Engineering a helical minibinder against a DUF1642 protein

The target was a DUF1642 domain-containing protein from Vagococcus lutrae, and the sequence used may represent just one domain of it. Its binding site comprised strand residues bordered by helices and loops, with exposed aromatic side chains among charged ones.

Target sequence: MSEKVKIYHVETQEDYDDLMIELEKQGYKWMDGDELKAFPQYWDLYKGNTCIILNGWMSGRLTRCSLEDIKEFYPNINVIKHKAKGAEQLEKVAVPKFVADYIENHYGTKPDVWDKADLIRDFDMYLECYGNPSLQKWVKNDDNFLTLITAIITNDYEVEEEKKYYWRKKKEYMFSFEDDHYIYVNINKKTQQVHFHNKVESEFIRTVLSETEVKQLVSEEDLNKLERIEIDDVQ

The starting minibinder had 85 residues in three helices, with the second lying across the site.

Starting sequence: SKEELIEAFEDKLDILEEFFFEALGEAGNDEELRMAVSEVYFGFKSTAKILIKLAKDAGNDDLEEFVKNLADDVKKIFKDFMKSN

The predicted pose of the binder on its target:
């Protein structure tokens, strides 16, 4: 319906591909009538200097040119930079550390196509033999399973940092001589031993722990006596 | 195949050349006609550059030289049109 001339500038292959997909959905074709996806060579010609003219000669048709062509012949025309919305969906998926460890333990950091297919094809066997309880629980969620498969296929993922907290005794479980100060879980960095005392931060003592760490290091009985505190809530 | 691609782009070049000369025959009217001629030229230019590369890769020196000479002639005609309008 609208037939205004528009000129897009695309700076990356991903931006170009996204624009072509969007315009194909709207029924656009090249000026000679060809389908937009028929000739990948068009991106290669100008790459980051590629411009696409919409509705110039014919409504619903595209022409390709360079940014230099626009500057020379239409220096005052508005040029719209098109950025791929899907480029942010081409960002690395994020996985928990135990998922990343699982992938790396099987095939290192540079799996080929066969390694990937093998892991996916026999996933249930590998999960049973080499998966841990956290992974087995995590993949029961379908979105998490698809995230794992995406991470394997792309071999390009970010490791989520586990959120860390202070862990301190609830007031009702503190001894009377402890009433002046809160008592926190602390870890000696070298020995990995747990200590309960006031909050101390030094090169040898760490006071922030993830939920996974505290569950591994502290008994269930003692864990029930602790409360989790956001780092931002305590200075 | 490479030969099929060359034929496809040769056909595109012929179609665009016809449109270009038709657009030139209507020159001197308005800003919309000026845009139409420019678009035909931009389509021709990009198609010719691809065809030159395909001809070179195929070792077809005659085709490569023909398209280069045609592109230079068309470029001159287009630039003269844009200066007079």
């Amino acid at each position: 319906m609208s037939e205004k001339v528009k000129i897009y500038h695309v700076e990356t292959q991903e931006d170009y591909d996204d624009l072509m997909i969007e315009l194909e959905k709207q029924g656009y074709k090249w000026m000679d009538g060809d389908e937009l996806k028929a000739f990948p060579q068009y991106w290669d010609l100008y790459k980051g200097n590629t411009c696409i003219i919409l509705n110039g000669w014919m409504s619903g048709r595209l022409t390709r040119c360079s940014l230099e062509d626009i500057k020379e012949f239409y220096p005052n025309i508005n040029v719209i930079k098109h950025k791929a919305k899907g480029a942010e969906q081409l960002e690395k998926v994020a996985v928990p550390k135990f998922v990343a460890d699982y992938i790396e333990n099987h095939y290192g950091t540079k799996p080929d196509v066969w390694d990937k297919a093998d892991l996916i094809r026999d996933f249930d066997m590998y999960l049973e033999c080499y998966g841990n309880p956290s992974l087995q629980k995590w993949v029961k969620n379908d979105d998490n399973f698809l995230t794992l498969i995406t991470a394997i296929i792309t071999n390009d993922y970010e490791v989520e940092e586990e959120k860390k907290y202070y862990w301190r005794k609830k007031k009702e479980y503190m001894f009377s001589f402890e009433d002046d100060h809160y008592i926190y879980v602390n870890i000696n960095k070298k020995t990995q031993q747990v200590h309960f005392h006031n909050k101390v931060e030094s090169e040898f003592i760490r006071t922030v722990l993830s939920e996974t760490e505290v569950k591994q290091l502290v008994s269930e009985e003692d864990l029930n006596k602790l409360e989790r505190i956001e780092i931002d809530d305590v200075q | 195949s490479k030969e099929e691609l060359i034929e496809a782009f040769e056909d595109k070049l012929d179609i665009l050349e016809e449109f270009f000369f038709e657009a030139l025959g209507e020159a001197g009217n308005d800003e919309e006609l000026r845009m139409a001629v420019s678009e035909v030229y931009f389509g021709f230019k990009s198609t010719a550059k691809i065809l030159i590369k395909l001809a070179k890769d195929a070792g077809n020196d005659d085709l490569e030289e023909f398209v280069k000479n045609l592109a230079d002639d068309v470029k001159k005609i287009f630039k003269d049109f844009m200066k007079s309008n």

All structures and outcomes described here were computed, not measured, with effects on binding inferred from the modelled complexes. Each design was made from, and compared with, the best one so far, called the parent. Changes always refer to binder residues.

The first design, Ala36Val/Lys49Asp, outperformed the starting binder in silico and became the parent. Both positions, in helix 2, kept their partners: residue 36 lay against target Trp57 and residue 49 against target Leu45. Valine offers a tryptophan more nonpolar surface than alanine does, which may have helped, although neither change was tested alone. Elsewhere, binder Leu5 reached target Phe39 and binder Lys45 gained a hydrogen bond to target Tyr46.

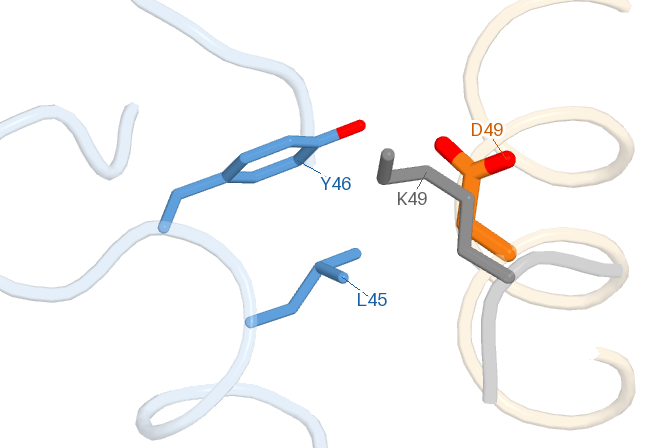
Lys49Asp beside target Leu45 and Tyr46, with the old side chain in gray, the new one in orange and target residues in blue. Only one of the repeated predictions is pictured each time, with dashes for its possible hydrogen bonds; the discussion ignores those that don't recur across predictions.

Leu5Val/Lys79Leu was predicted to impair binding severely. In helix 3, Leu79 traded a marginal contact with target Glu72 for packing on target Phe73. In helix 1, the shorter Val5 no longer reached target Phe39, and binder Phe9 and Lys12 lost that ring too. Loosening this cluster probably outweighed the new contact.

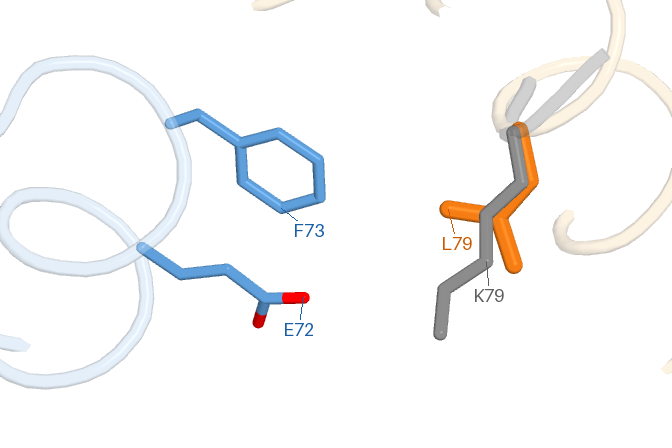
Lys79Leu with target Glu72 and Phe73.

Predicted affinity was much lower for Leu16Trp/Ser46Ala. Trp16 still rested on target Met31, but binder Leu5 and Phe9 lost their aromatic partners, perhaps because the bulky indole displaced helix 1. In helix 2, alanine lacked the hydroxyl through which Ser46 had bonded to target Arg64, and it also lost contact with target Tyr46.

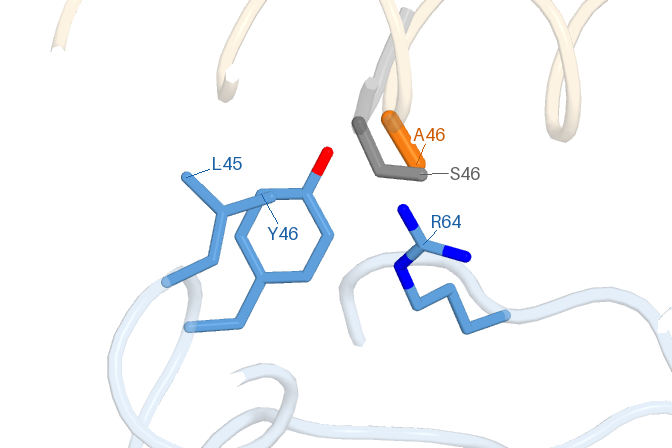
Ser46Ala with target Leu45, Tyr46 and Arg64.

Thr47Asp/Phe78Leu underperformed the parent in silico. Asp47, in helix 2, turned a hydrogen bond with target Arg64 into a salt bridge, while Leu78, in helix 3, kept the contact with target Phe73. Binder Ser46 lost its packing on target Tyr46. A surface salt bridge may barely repay the cost of shedding water, but either change could have been responsible.

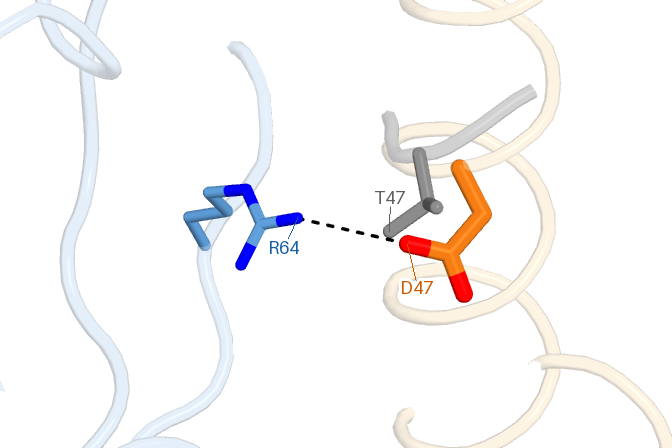
Thr47Asp with target Arg64.

Ile15Leu/Phe42His was expected to hurt binding. Leu15 gave helix 1 a new contact with target Asp32. In the middle of helix 2, Phe42 had packed against target Ile53, Cys65, Asp69 and Phe73. Histidine kept much of this, exchanging Asp69 for Tyr74, but binder Met35 and Ser38 lost their packing on that tyrosine. The smaller, more polar ring was probably a poorer match for this largely hydrophobic pocket.

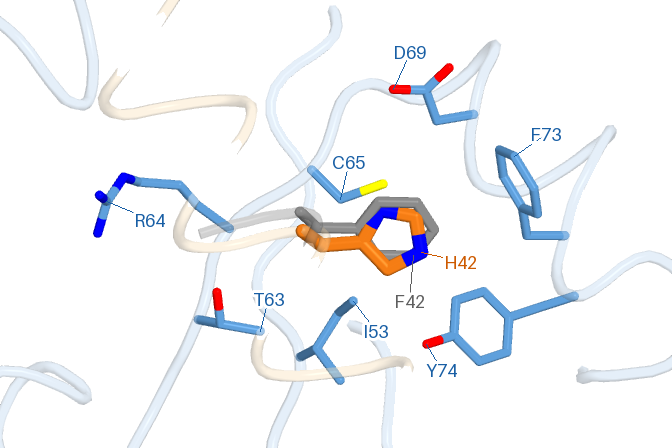
Phe42His among target Ile53, Cys65, Phe73 and Tyr74.

Glu39Met/Lys75Arg was predicted to improve binding, and it became the new parent. Glu39, in helix 2, had hydrogen-bonded to the backbone of target Gly56 and Trp57. Methionine gave up those bonds but kept the contacts with target Ile53 and Thr63 and added Met31, Leu54 and Asn55. Binder Val36 also reached target Met58. Position 75, in helix 3, had no lasting target contact with either side chain, so broader packing at 39 was the likelier, though unproven, source of the gain.

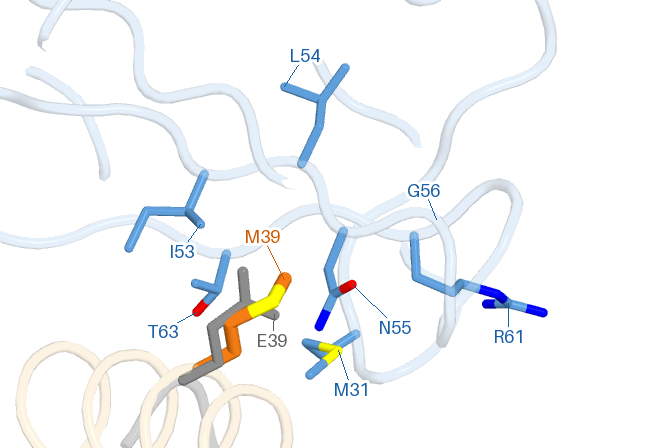
Glu39Met with target Met31, Ile53, Leu54, Asn55 and Thr63.

With Phe9Tyr/Phe78Leu, predicted affinity was lower. Tyr9 kept helix 1 against target Phe39 and Tyr42 and added a hydrogen bond to target Gln41, while Leu78 again touched target Phe73. However, binder Leu5, Val36 and Met39 each lost a packing partner. The extra hydrogen bond apparently did not make up for the combined losses.

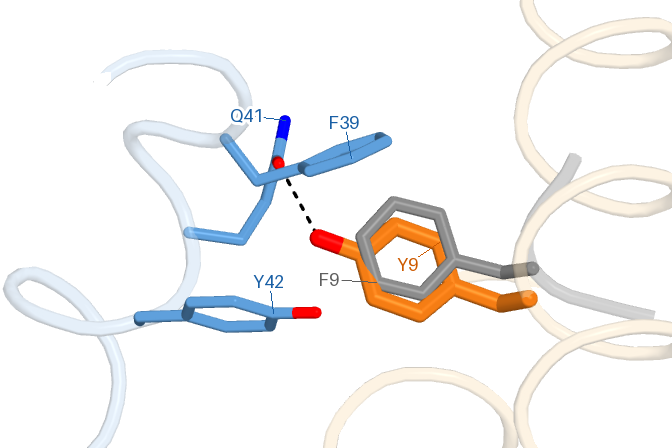
Phe9Tyr with target Phe39, Gln41 and Tyr42.

Lys12Gly/Phe78Met was predicted to be damaging. Lys12 had served helix 1 in two ways, pairing its charge with target Asp34 and packing against target Phe39. Glycine could do neither, and it also tends to destabilize helices. Met78 stayed on target Phe73, but the binder shifted, and its Leu5 and Phe9 lost their contacts.

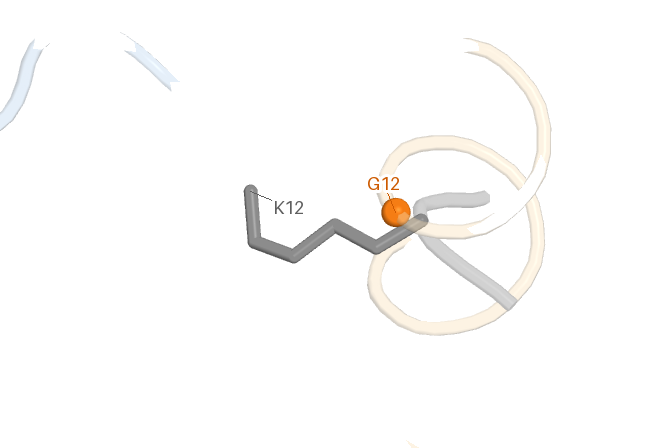
Lys12Gly, with the old binder laid onto the new pose and no target residue close enough to be drawn.

Lys12Glu/Lys45Ser likewise underperformed in silico. Glu12 lost the bridge to target Asp34 and placed a negative charge near target Asp32. In helix 2, Ser45 was too short to maintain the lysine's salt bridge to target Asp69 or its hydrogen bond to target Tyr46. The binder shifted again, plausibly because both changes removed a positive charge facing an acidic residue.

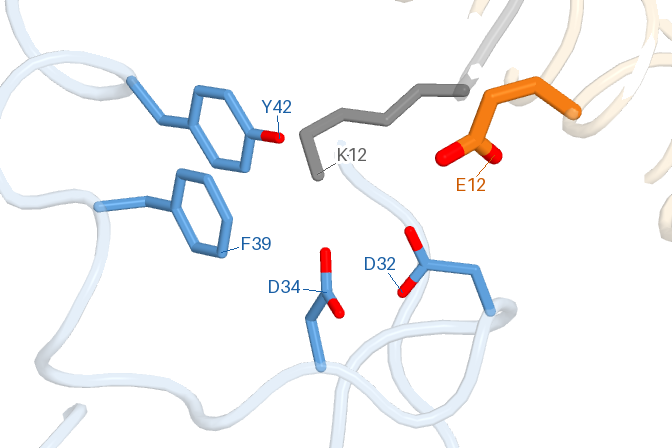
Lys12Glu with target Asp32, Asp34, Phe39 and Tyr42.

Lys12Phe/Thr47Glu was expected to weaken binding. Phe12 only grazed target Asp32, replacing neither the lysine's salt bridge nor its packing, and binder Leu5 and Phe9 came away from target Phe39. Glu47 formed a salt bridge with target Arg64, as aspartate had, again without a net benefit. Bulk alone seemed no substitute for lysine at position 12.

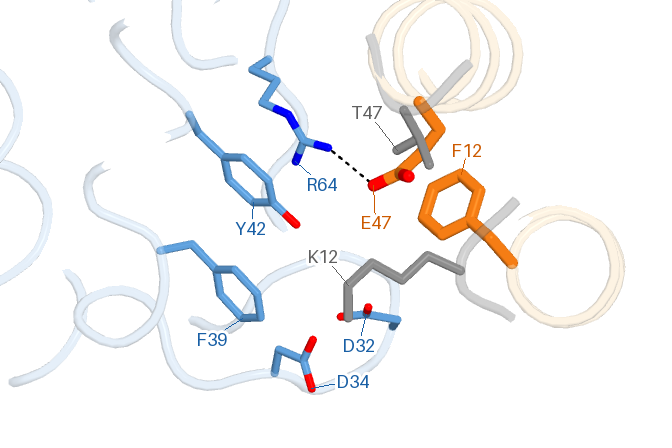
Lys12Phe and Thr47Glu with target Asp32, Asp34, Phe39 and Arg64.

Ile15Arg/Phe78Tyr was predicted to be tolerated, with no clear gain, so the parent was kept. Where isoleucine had hardly reached target Asp32, Arg15 hydrogen-bonded to its backbone. Tyr78 packed on target Phe73 as phenylalanine had. The rest of the interface held, suggesting that both positions had room for a polar group.

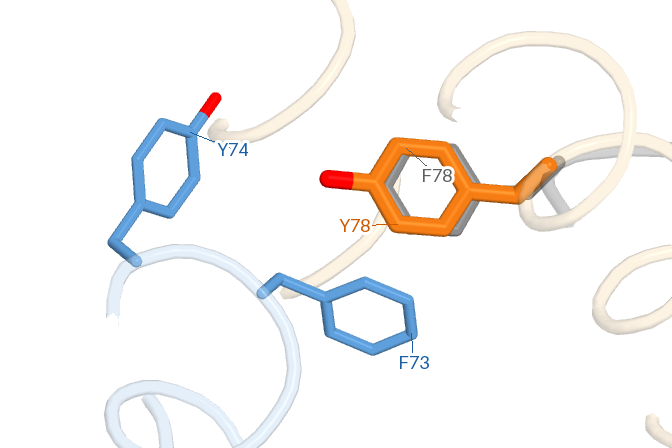
Phe78Tyr with target Phe73 and Tyr74.

Met39Gln/Leu70Glu was predicted to impair binding. Gln39 kept most of the methionine's packing, lost target Leu54 and hydrogen-bonded to target Asn55 and Thr63. Position 70, in helix 3, had no persistent target contact before or after, yet binder Leu5 and Phe9 lost theirs. Glutamate may have disturbed the binder's own fold, so the decline could not be assigned to glutamine.

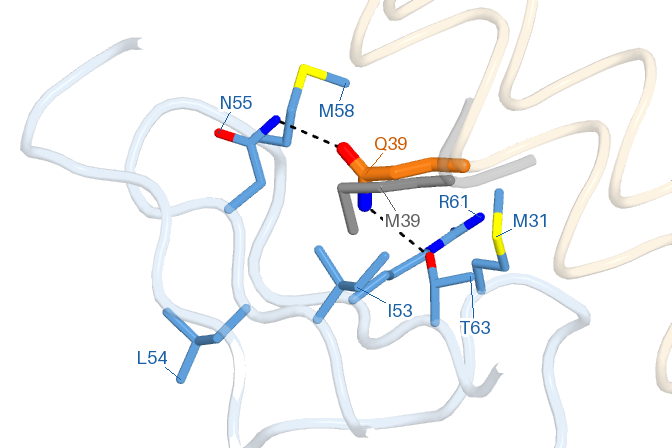
Met39Gln with target Met31, Ile53, Leu54, Asn55 and Thr63.

For Ile15Lys/Ser46Glu, predicted affinity fell. Lys15 lost even the isoleucine's faint contact with target Asp32. Glu46 formed a salt bridge with target Arg64 and added packing on target Leu45, but the neighboring binder Thr47 lost its hydrogen bond to the arginine. The glutamate may have competed for a partner that two small hydroxyl side chains had shared.

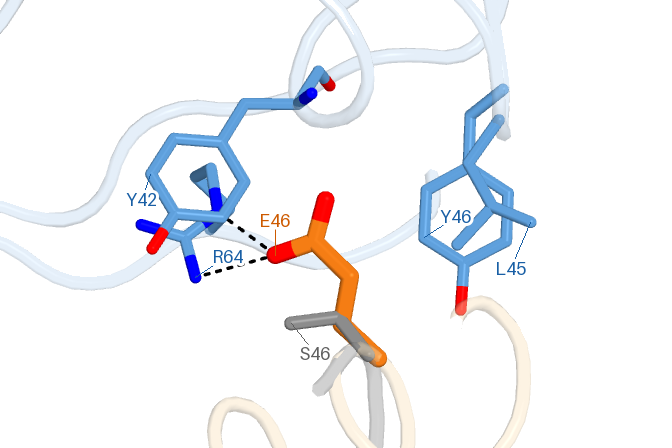
Ser46Glu with target Leu45, Tyr46 and Arg64.

Phe19Leu/Phe78Ile performed about as well as the parent in silico and was not carried forward. Residue 19, in helix 1, only brushed target Met31 with either side chain. Ile78 preserved the contact with target Phe73, and binder Tyr41 joined it there. An aromatic ring therefore seemed unnecessary at 78, which left the earlier declines with leucine and methionine possibly due to their accompanying changes.

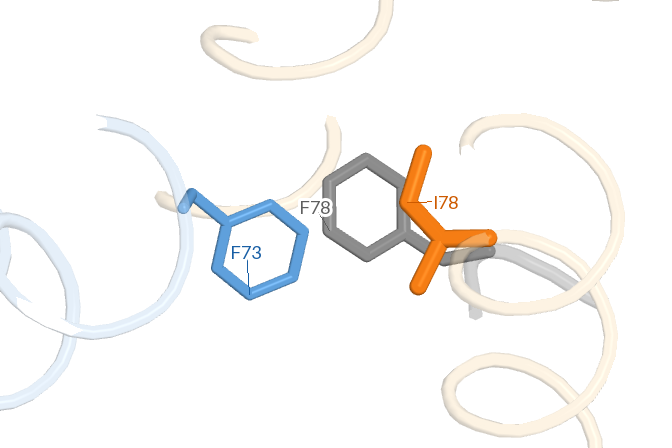
Phe78Ile with target Phe73.

Leu16Tyr/Lys45Tyr was predicted to be highly damaging. Tyr16 stayed on target Met31 and gained a hydrogen bond to target Asp32, but binder Leu5 and Phe9 lost their contacts, as in the design carrying Trp16. Tyr45 gave up the salt bridge to target Asp69 and scarcely reached target Tyr46. Crowding at 16 and the lost charge at 45 could both have contributed.

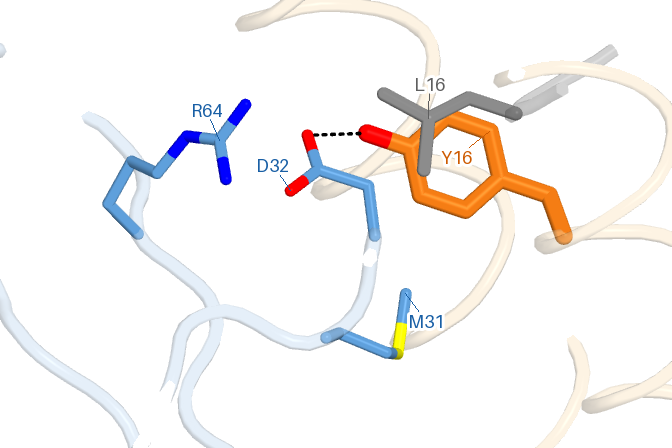
Leu16Tyr with target Met31, Asp32 and Arg64.

Val40His/Phe42Lys underperformed by a wide margin in silico, and its complex could not be modelled with confidence. In the parent, Val40 had rested on target Met31 and Phe42 had filled the pocket lined by target Ile53, Cys65, Phe73 and Tyr74. Polar or charged groups would probably be costly to bury at these helix 2 positions, although no reliable contacts were available to support this.

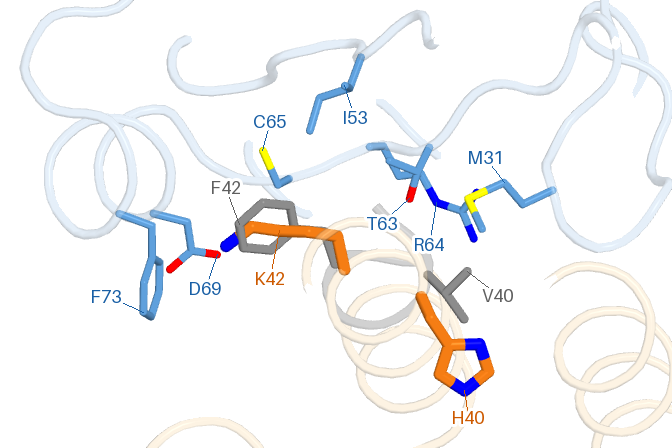
Val40His and Phe42Lys in an uncertain pose, with target Met31, Ile53, Cys65 and Phe73.

Glu32Gln/Met39Arg left predicted affinity essentially unchanged, and the parent remained. Gln32, early in helix 2, lost the glutamate's contact with target Met1 and only skimmed target Trp57. Arg39 packed against target Ile53, Leu54, Met58 and Thr63 while hydrogen-bonding to Thr63 and to the backbone of target Ile53, Asn55 and Arg61. Position 39 could thus accept a charge, probably because arginine combined a long packing surface with donors suited to backbone carbonyls.

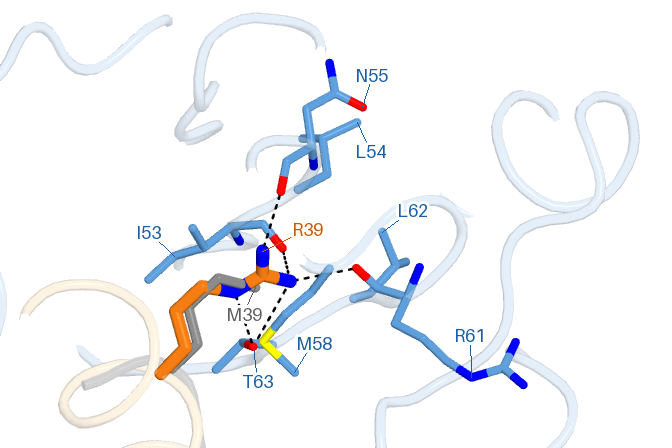
Met39Arg with target Ile53, Leu54, Asn55, Met58, Arg61 and Thr63.

The best design overall was Ala36Val/Glu39Met/Lys49Asp/Lys75Arg. It far outperformed the starting binder in silico, and its interface was modelled with confidence.

Final sequence: SKEELIEAFEDKLDILEEFFFEALGEAGNDEELRMVVSMVYFGFKSTADILIKLAKDAGNDDLEEFVKNLADDVRKIFKDFMKSN

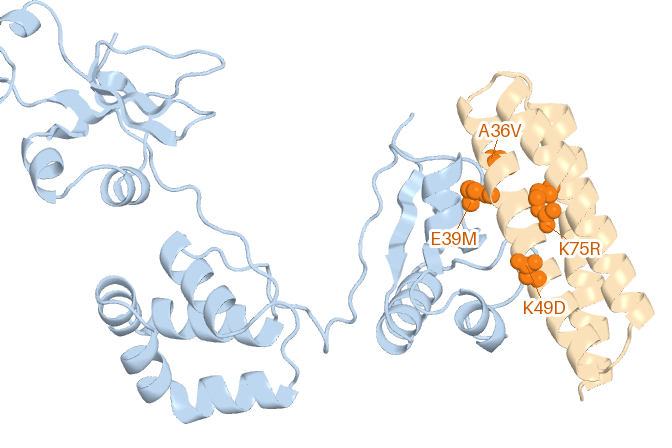
The final complex, with the target in pale blue, the binder in pale orange and side chains that differ from the start as orange spheres.

The predictions favored a helix 2 with a hydrophobic center: Phe42 in the pocket beside target Phe73, valines at 36 and 40 against target Trp57 and Met31, and a long side chain at 39, methionine or arginine, along the target's strand residues. Around this center they favored lysines at 12 and 45 facing target Asp34 and Asp69, and small hydroxyl residues at 46 and 47 facing target Arg64. Helix 1 did best with Leu5 and Phe9 on target Phe39 and Leu16 on target Met31, while position 78 accepted phenylalanine, tyrosine or isoleucine against target Phe73.

Because the changes came in pairs, these preferences remained inferences. The predictions argued against polar residues at 42, bulky aromatics at 16, replacing Lys12 or Lys45, and acids at 46 or 47. A new hydrogen bond or salt bridge did not ensure a better design, especially when existing packing was lost along the way.